Q: A cysteine lies just before the C-terminus of this target, a TusE/DsrC/DsvC family sulfur relay protein from Desulfobulbaceae. What do the predictions say about an antibody Fv against it?

Target: MATIEHNGKSYNVDEDGFLTKGMEEWDQGWVEYVKSVEGISELTDEHNKVINTLQDYYKKNGIAPMVRILSKTTGFPLKRIYELFPSGPGKGACKMAGLPKPTGCV

Starting Fv: VH: QVQLQQSGAELVKPGASVKLSCKASGYIFTVFDMHWVKQRPGQGLEWIGEIYPGDGDTNYNQIFEGKATLTVDKSSTTAYLQLSSLTSEDSAVYYCARESEMTLVFAYWGQGTSVTVSS VL: DIVMTQSPSSLTVTAGEKVTMTCKSSQSFSLSKKFGNAVTWYQQIPGQPPKLLIYWTSKRYSGVPDRFTGSGSGTDFTLTISSVQAEDLAVYYCQNYMDDPITFGVGTKLELK

Here is the predicted structure of the unmutated complex.
């Protein structure tokens, strides 16, 4: 367990860098922190659509979606989702969205 | 524990239909795609299709359109595969399989159901 | 459809030998520069359902022994077993999971003398 400081705010993270309290701690500052760590130059409408889709799905279902469901729901090909998030939909997009670390792939 | 329990072996006549079941437990049934895979004796694996139990949306391999019908019963957390107009080519083991979270792999498989089509 | 072509169809080897089997896709596909190719390998022991072995071309699933190594790029993928054990007697399938329909190779059967 560790603490991340970004723009005057502290975030509590696990050993993989995910928010320990998930979306309860999530804000735009967290998004900007993860953007910088991921090396994403600019968050586009496509990035935001993936993030919003992940958050809405998690709020409804209590887990992250399968990647085929994420692709279907966003309307983006799987390849595009992996291009948008350098660390992938799990360690990249789910982290940025304030979701817990996905099971099954890590 | 994720478990996929499939129905027992079927011996059926040509021209009939059969409906195979896959009872899911250990996870939220409505939020994961369920897949079906065919394996003929001594042959490889063929993907039949997938169903999203949340809305019942299906996606079939075109070679199984008209042959296979995928459905679910949310209340019993059971997925079904119906095979119509059976021929000897439909004699196979049929598996249900579930995808893993955030990746496209079949980490969970049922034990398989053997279907034998004979006169 | 992406056709996954596996070769050879069977291998007969002595325990402890290194074996390599191949899987070729009919089209080049890659998820991203970082993740590369997205080929999955399954092991099927006779009388059992397939078991996940390798994903993302080269990543071992939990509990898979180190002797199993996946590699490849473009359209050419390999599964290598560095020292074959008796328990490795199985059919090995590669899988495309990026496109519709999901497709499998016809399998490579591994036998011991």
């Amino acid at each position: 367990m560790a603490t991340i400081e970004h723009n005057g705010k502290s975030y509590n993270v696990d050993e993989d860098g995910f928010l320990t309290k998930g979306m309860e701690e999530w804000d735009q500052g967290w998004v900007e922190y993860v953007k910088s760590v991921e090396g994403i130059s600019e968050l586009t409408d496509e990035h935001n659509k993936v993030i919003n889709t992940l958050q809405d799905y998690y709020k409804k279902n209590g887990i992250a979606p399968m990647v085929r469901i994420l692709s279907k729901t966003t309307g983006f090909p799987l390849k595009r989702i992996y291009e948008l998030f350098p660390s992938g939909p799990g360690k990249g997009a789910c982290k940025m969205a304030g979701l817990p670390k996905p099971t099954g792939c890590v | 524990q994720v478990q996929l329990q499939q129905s027992g072996a079927e011996l059926v006549k040509p021209g009939a239909s059969v409906k195979l079941s896959c009872k899911a437990s250990g996870y939220i049934f409505t939020v994961f795609d369920m897949h079906w895979v065919k394996q003929r004796p001594g042959q490889g694996l063929e993907w039949i299709g997938e169903i999203y139990p949340g809305d019942g949306d299906t996606n079939y391999n075109q070679i199984f359109e008209g042959k296979a019908t995928l459905t679910v019963d949310k209340s019993s957390t059971t997925a079904y595969l119906q095979l119509s107009s059976l021929t000897s080519e439909d004699s196979a083991v049929y598996y249900c399989a579930r995808e893993s979270e955030m990746t496209l792999v079949f980490a969970y498989w049922g034990q398989g159901t053997s279907v034998t089509v004979s006169s | 459809d992406i056709v996954m072509t596996q070769s050879p169809s069977s291998l007969t080897v002595t325990a402890g030998e290194k074996v390599t089997m191949t899987c070729k896709s009919s089209q080049s596909f890659s998820l991203s520069k970082k993740f590369g190719n997205a080929v999955t390998w399954y092991q099927q022991i006779p009388g059992q359902p397939p078991k996940l072995l390798i994903y993302w071309t080269s990543k071992r699933y939990s509990g898979v022994p180190d002797r199993f190594t996946g590699s490849g790029s473009g359209t050419d993928f390999t599964l290598t077993i560095s020292s074959v054990q008796a328990e490795d007697l199985a059919v090995y399938y590669c899988q495309n999971y990026m496109d519709d329909p999901i497709t499998f190779g016809v399998g490579t059967k591994l036998e011991l003398k």

A: Every structure here is a model, and every verdict on binding is computed from the modeled interface, not measured. Each mutant is compared with the reference, the best design so far. Numbering runs sequentially along each chain; binder residues carry VH or VL, and the others are the target's.

Q: What does VH E101Q, in CDR-H3, do?

A: It ranks higher and becomes the reference. The starting Fv has no reliable placement, whereas VH Q101 lies against I63 and P102 and hydrogen-bonds to the backbones of A64, V67 and T103. An amide can donate hydrogen bonds where a carboxylate cannot, which probably suits this exposed backbone.

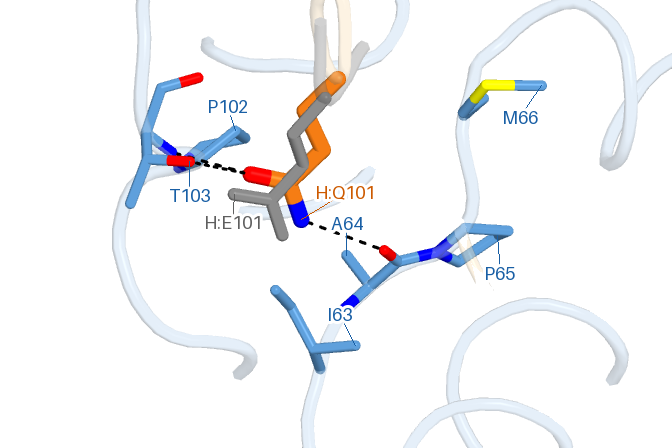
VH E101Q near I63, A64, P102 and T103, with the old side chain gray, the new one orange and target residues blue. Only one of the repeated predictions is pictured each time, with dashes for its possible hydrogen bonds; the description keeps to bonds found in a majority of the models.

Q: And VL S32N, in CDR-L1?

A: This mutant ranks higher and is carried forward. Serine only rests against Y82. Asparagine keeps that contact and adds hydrogen bonds to the backbones of Y82 and P86, likely thanks to its longer reach.

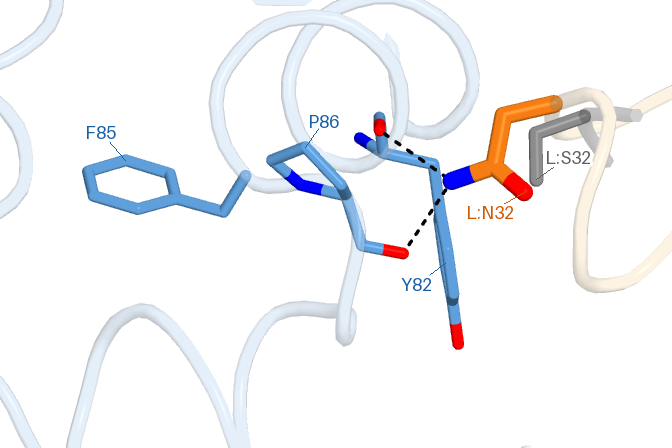
VL S32N with Y82, F85 and P86.

Q: How does VH D57M fare in CDR-H2?

A: Lower. Aspartate forms a salt bridge with K72, while methionine finds no lasting partner. VH D33 and VH E50 pair with the lysine instead, apparently without making up the loss.

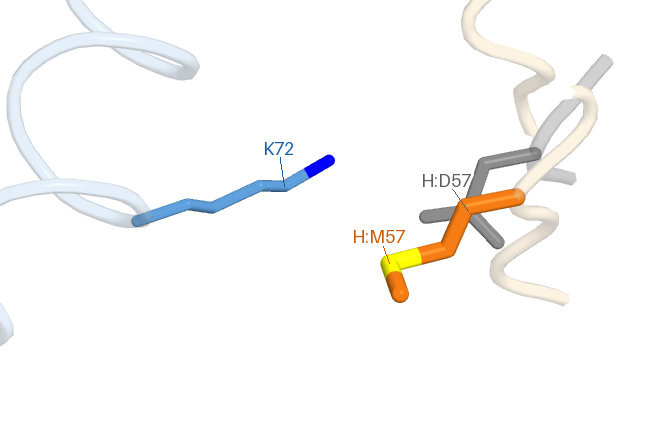
VH D57M beside K72.

Q: What about VH Y52F with VL Y55F?

A: The pair ranks lower. In CDR-H2, VH F52 still touches I69 but lacks the hydroxyl for a hydrogen bond to Y57. The framework residue VL 55 moves from C105 to V106. The lost bond is a plausible cause, though the edits cannot be separated.

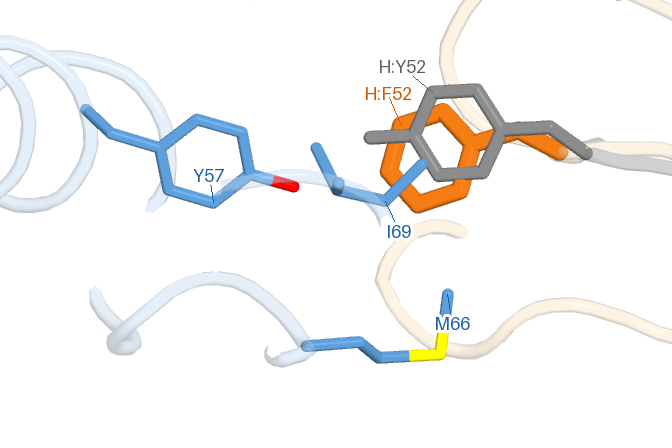
VH Y52F with Y57, M66 and I69.

Q: Does VL W56L, in CDR-L2, change anything?

A: The ranking is about level, so the reference stays. Tryptophan leans on V106, and leucine holds no steady contact. VH V31 also leaves N61 and VH Q101 leaves I63, so these contacts seem to count for little here.

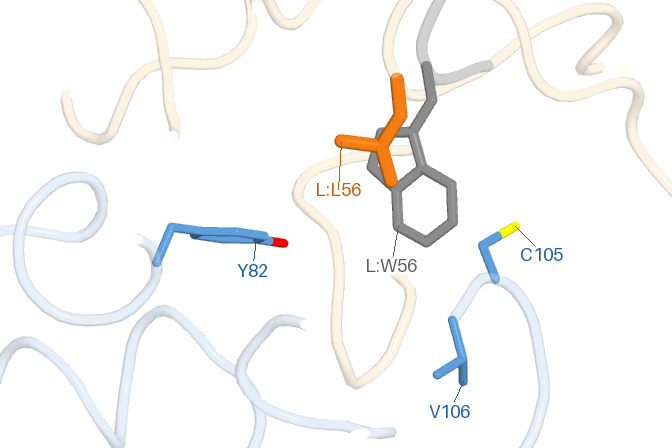
VL W56L near Y82, C105 and V106.

Q: And VL Y55I?

A: It ranks lower. Isoleucine meets V106 where tyrosine met C105, and VL Y61 loses C105 too. VL K59 picks up V106, but the target's tail may sit better against the tyrosine.

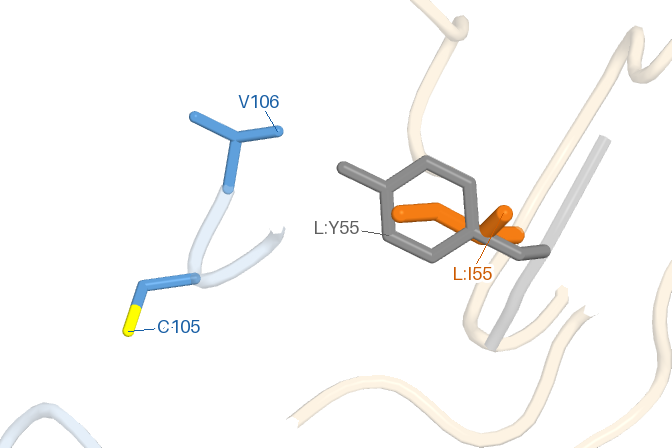
VL Y55I with C105 and V106.

Q: What comes of VH F32Y, in CDR-H1?

A: A lower rank. Either ring packs against I63 and M66, but neighboring contacts rearrange, and VH Q101 loses its main-chain hydrogen bond with V67. The added hydroxyl may unsettle this nonpolar patch.

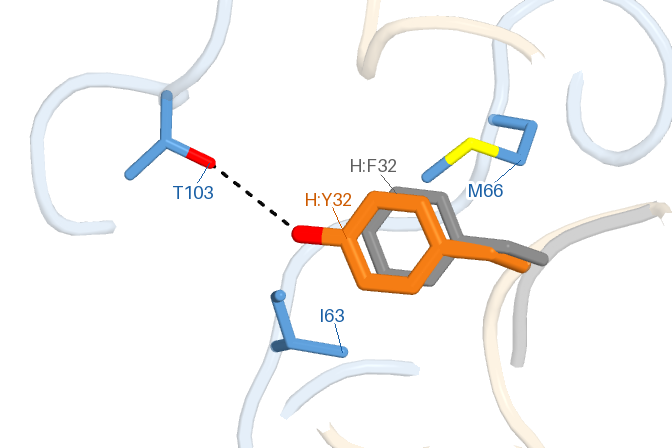
VH F32Y with I63, M66 and T103.

Q: What happens with VH Q101L?

A: The mutant falls below the reference. Leucine lies against M66 and P102, but the hydrogen bonds to A64, V67 and T103 disappear. Together with the original glutamate, this suggests the position needs a side chain that is polar but uncharged.

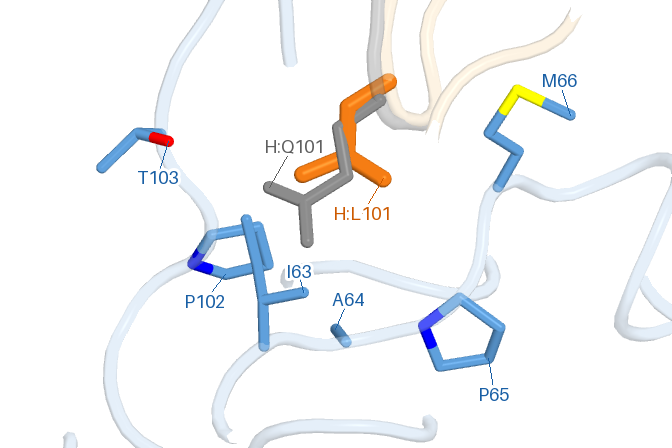
VH Q101L among I63, A64, M66, P102 and T103.

Q: And VL Y97M, in CDR-L3?

A: It ranks far higher and becomes the reference. Tyrosine touches L78, whereas methionine lies along R68, which gains a salt bridge with VH E99. VH I28 also reaches I63 and VH V31 reaches Y57, though VH Q101 leaves I63 and VL W56 leaves V106. The slimmer, flexible side chain may let the arginine settle between the chains.

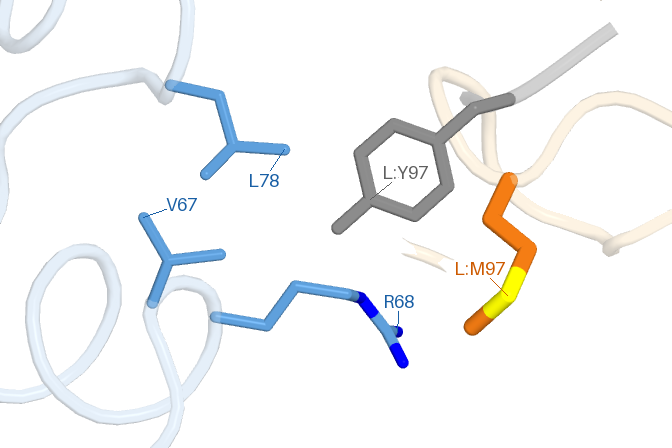
VL Y97M with V67, R68 and L78.

Q: What about VH D33N with VL Y61A?

A: Together they rank higher, and both are kept. In CDR-H1, VH 33 touches M66 before and after, while in CDR-L2, VL 61 gives up V106. A neutral residue may be more comfortable beside methionine, but the contacts do not explain the gain, and neither edit can claim it alone.

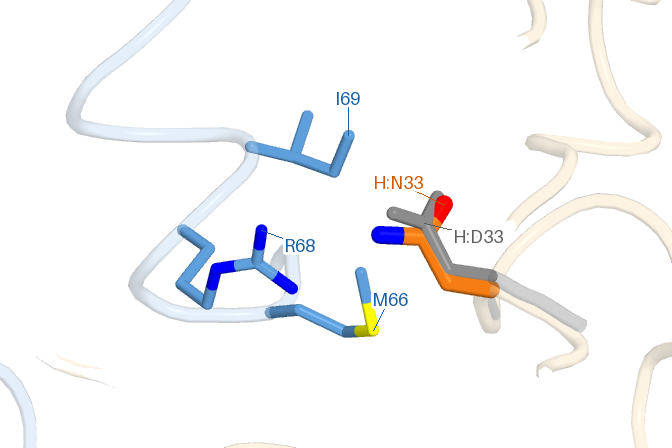
VH D33N with M66, R68 and I69.

Q: How does VH M102F, in CDR-H3, compare?

A: About even, leaving the reference unchanged. Methionine nestles among V67, P89, G90 and P102. Phenylalanine keeps these, reaches C94 and hydrogen-bonds through its backbone to Y82. The pocket seems to accept either hydrophobic residue, and extra contacts need not improve the rank.

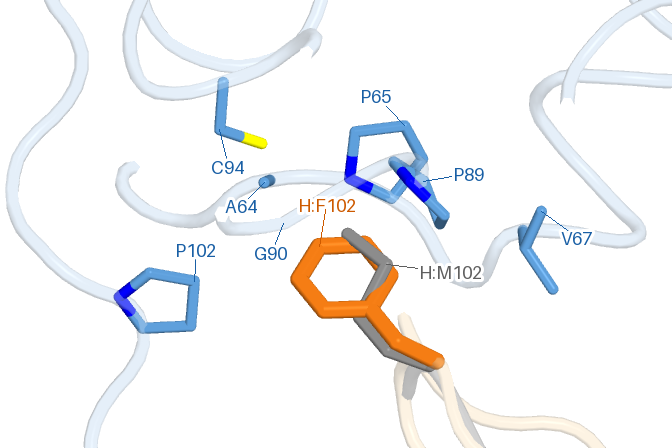
VH M102F among V67, P89, G90, C94 and P102.

Q: And VH E99Y with VL L31V?

A: That mutant ranks far lower. In CDR-H3, tyrosine packs against M66, V67 and R68 but cannot replace the glutamate's salt bridge to R68. In CDR-L1, valine keeps K79 and Y82 but loses L78. The pose shifts, and VH I28 and VH F32 leave I63. Losing the charge pair is a likely contributor, though either edit could matter.

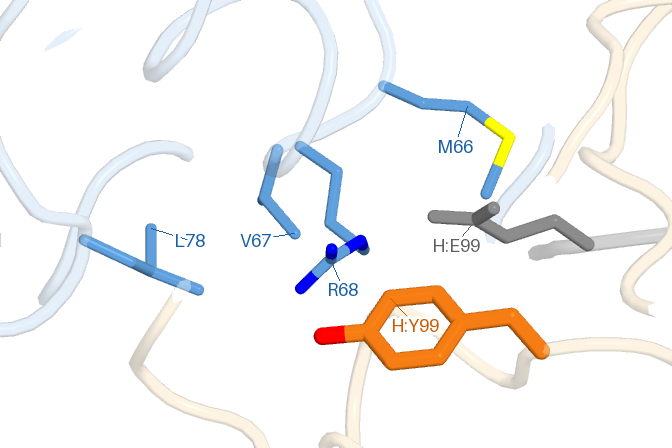
VH E99Y with M66, V67, R68 and L78.

Q: Where does VH E50L with VH S100Y land?

A: Below the reference. In CDR-H2, leucine only grazes R68, where glutamate made a salt bridge. In CDR-H3, serine hardly meets M66, while tyrosine reaches T103 and G104, and VH Q101 loses its hydrogen bond to G104. Either the missing charge or the added bulk could be responsible.

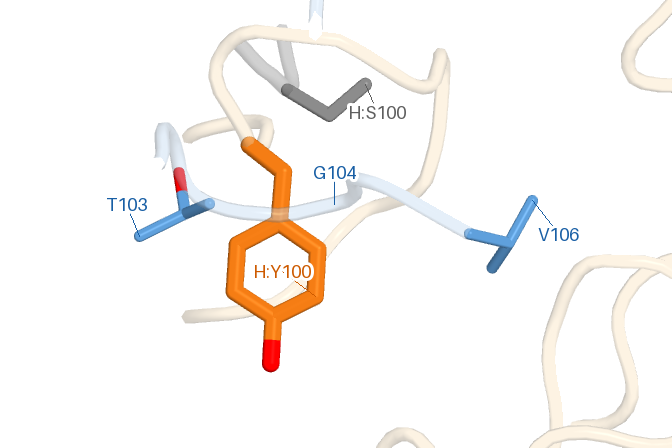
VH S100Y with T103, G104 and V106.

Q: What does VL S30T do in CDR-L1?

A: The rank barely moves, and serine stays. Both residues hydrogen-bond to K79 through their own backbone, so the extra methyl group probably matters little.

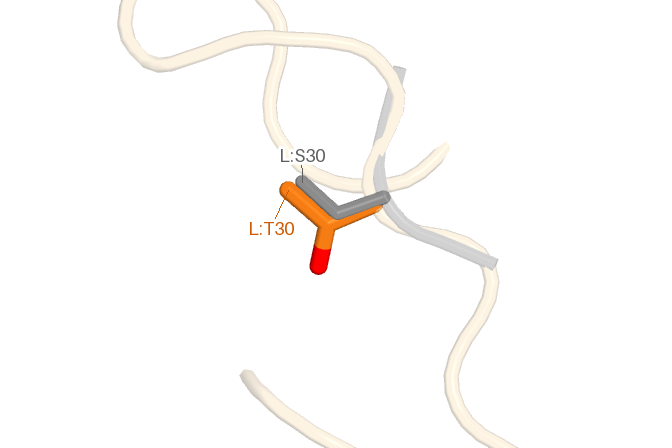
VL S30T, with no target residue near enough to be drawn.

Q: And VH V31F, in CDR-H1?

A: It ranks lower. Valine fits against Y57, N61 and I63, while phenylalanine loses Y57. VH I28 also comes off I63 and VH M102 off G90, suggesting that the ring is too bulky.

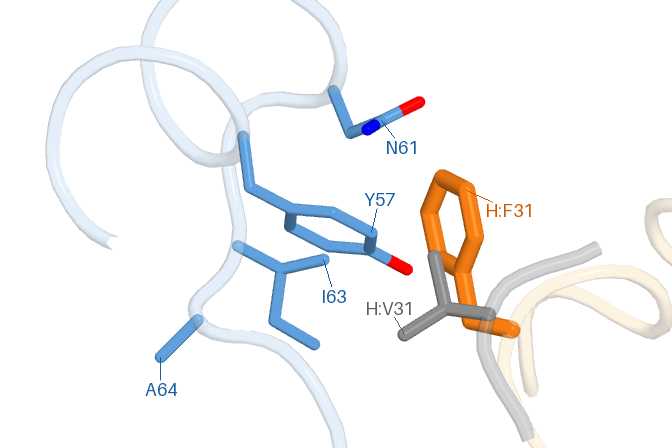
VH V31F with Y57, N61, I63 and A64.

Q: How about VH L104V, in CDR-H3?

A: The result is a lower rank. Leucine spans V67, R68 and L78, but valine reaches only R68. VH E99 and VL M97 also stop packing against the arginine, so leucine's length probably helps hold this cluster together.

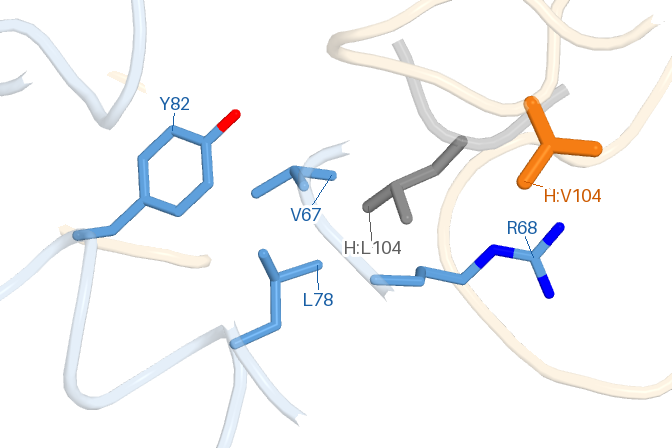
VH L104V with V67, R68, L78 and Y82.

Q: And VH L104K?

A: It ranks lower too. Lysine likewise misses V67 and L78, and it brings a positive charge close to R68. Length alone seems insufficient without leucine's nonpolar, branched end.

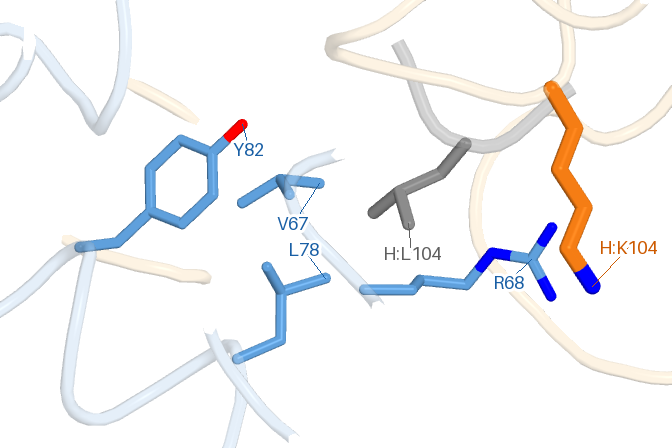
VH L104K with V67, R68, L78 and Y82.

Q: What of VH S100Y with VL Y55T?

A: This pairing ranks lower. VH Y100 again meets T103 and G104, while VL T55 loses the tyrosine's contact with V106. As in the other VH S100Y mutant, VH Q101 loses its bond to G104 and VH V31 leaves Y57. That casts suspicion on the bulky VH tyrosine, but it never appears alone.

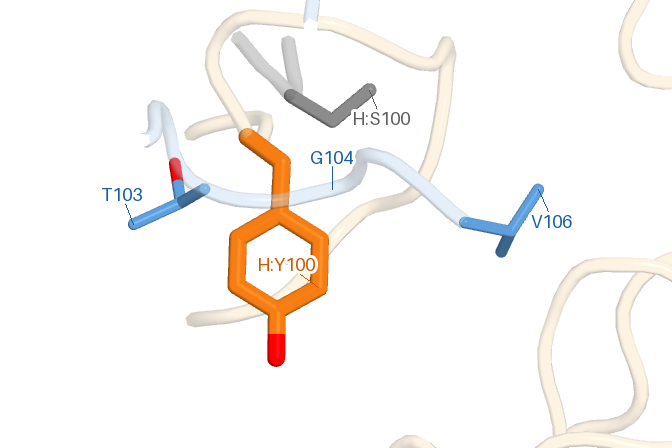
VH S100Y near T103, G104 and V106, in the mutant that also carries VL Y55T.

Q: Which design is best overall?

A: The one carrying VH D33N and E101Q with VL S32N, Y61A and Y97M. It ranks far higher than the start, and its interface is predicted with confidence.

Final Fv: VH: QVQLQQSGAELVKPGASVKLSCKASGYIFTVFNMHWVKQRPGQGLEWIGEIYPGDGDTNYNQIFEGKATLTVDKSSTTAYLQLSSLTSEDSAVYYCARESQMTLVFAYWGQGTSVTVSS VL: DIVMTQSPSSLTVTAGEKVTMTCKSSQSFSLNKKFGNAVTWYQQIPGQPPKLLIYWTSKRASGVPDRFTGSGSGTDFTLTISSVQAEDLAVYYCQNMMDDPITFGVGTKLELK

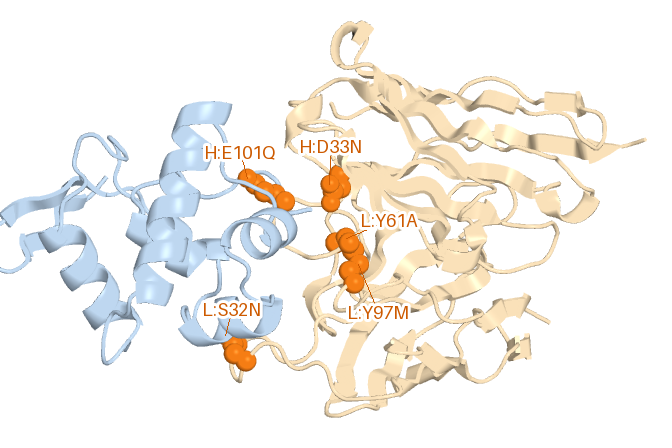
The whole final complex, with the target pale blue, the binder pale orange and side chains that differ from the start as orange spheres.

Q: So what does this target want from a binder?

A: The predictions favor enclosing R68 with acids at VH 50 and VH 99, a flexible methionine at VL 97 and a leucine at VH 104 that also covers V67 and L78. They favor another acid at VH 57 for K72, and neutral amides at VH 101 and VL 32 to hydrogen-bond with the target's backbone.

Around Y57, I63 and M66, the preferred set is a compact VH V31, a nonpolar VH F32 and probably the hydroxyl of VH Y52. Methionine or phenylalanine suits VH 102 beside P89 and P102, while VL L31 covers L78 and Y82, and VL Y55 meets the C-terminal tail.

The predictions argue against removing those acids, putting positive charge near R68, shortening VH 104, making VH 101 acidic or nonpolar, and adding bulk at VH 31 or, less certainly, VH 100.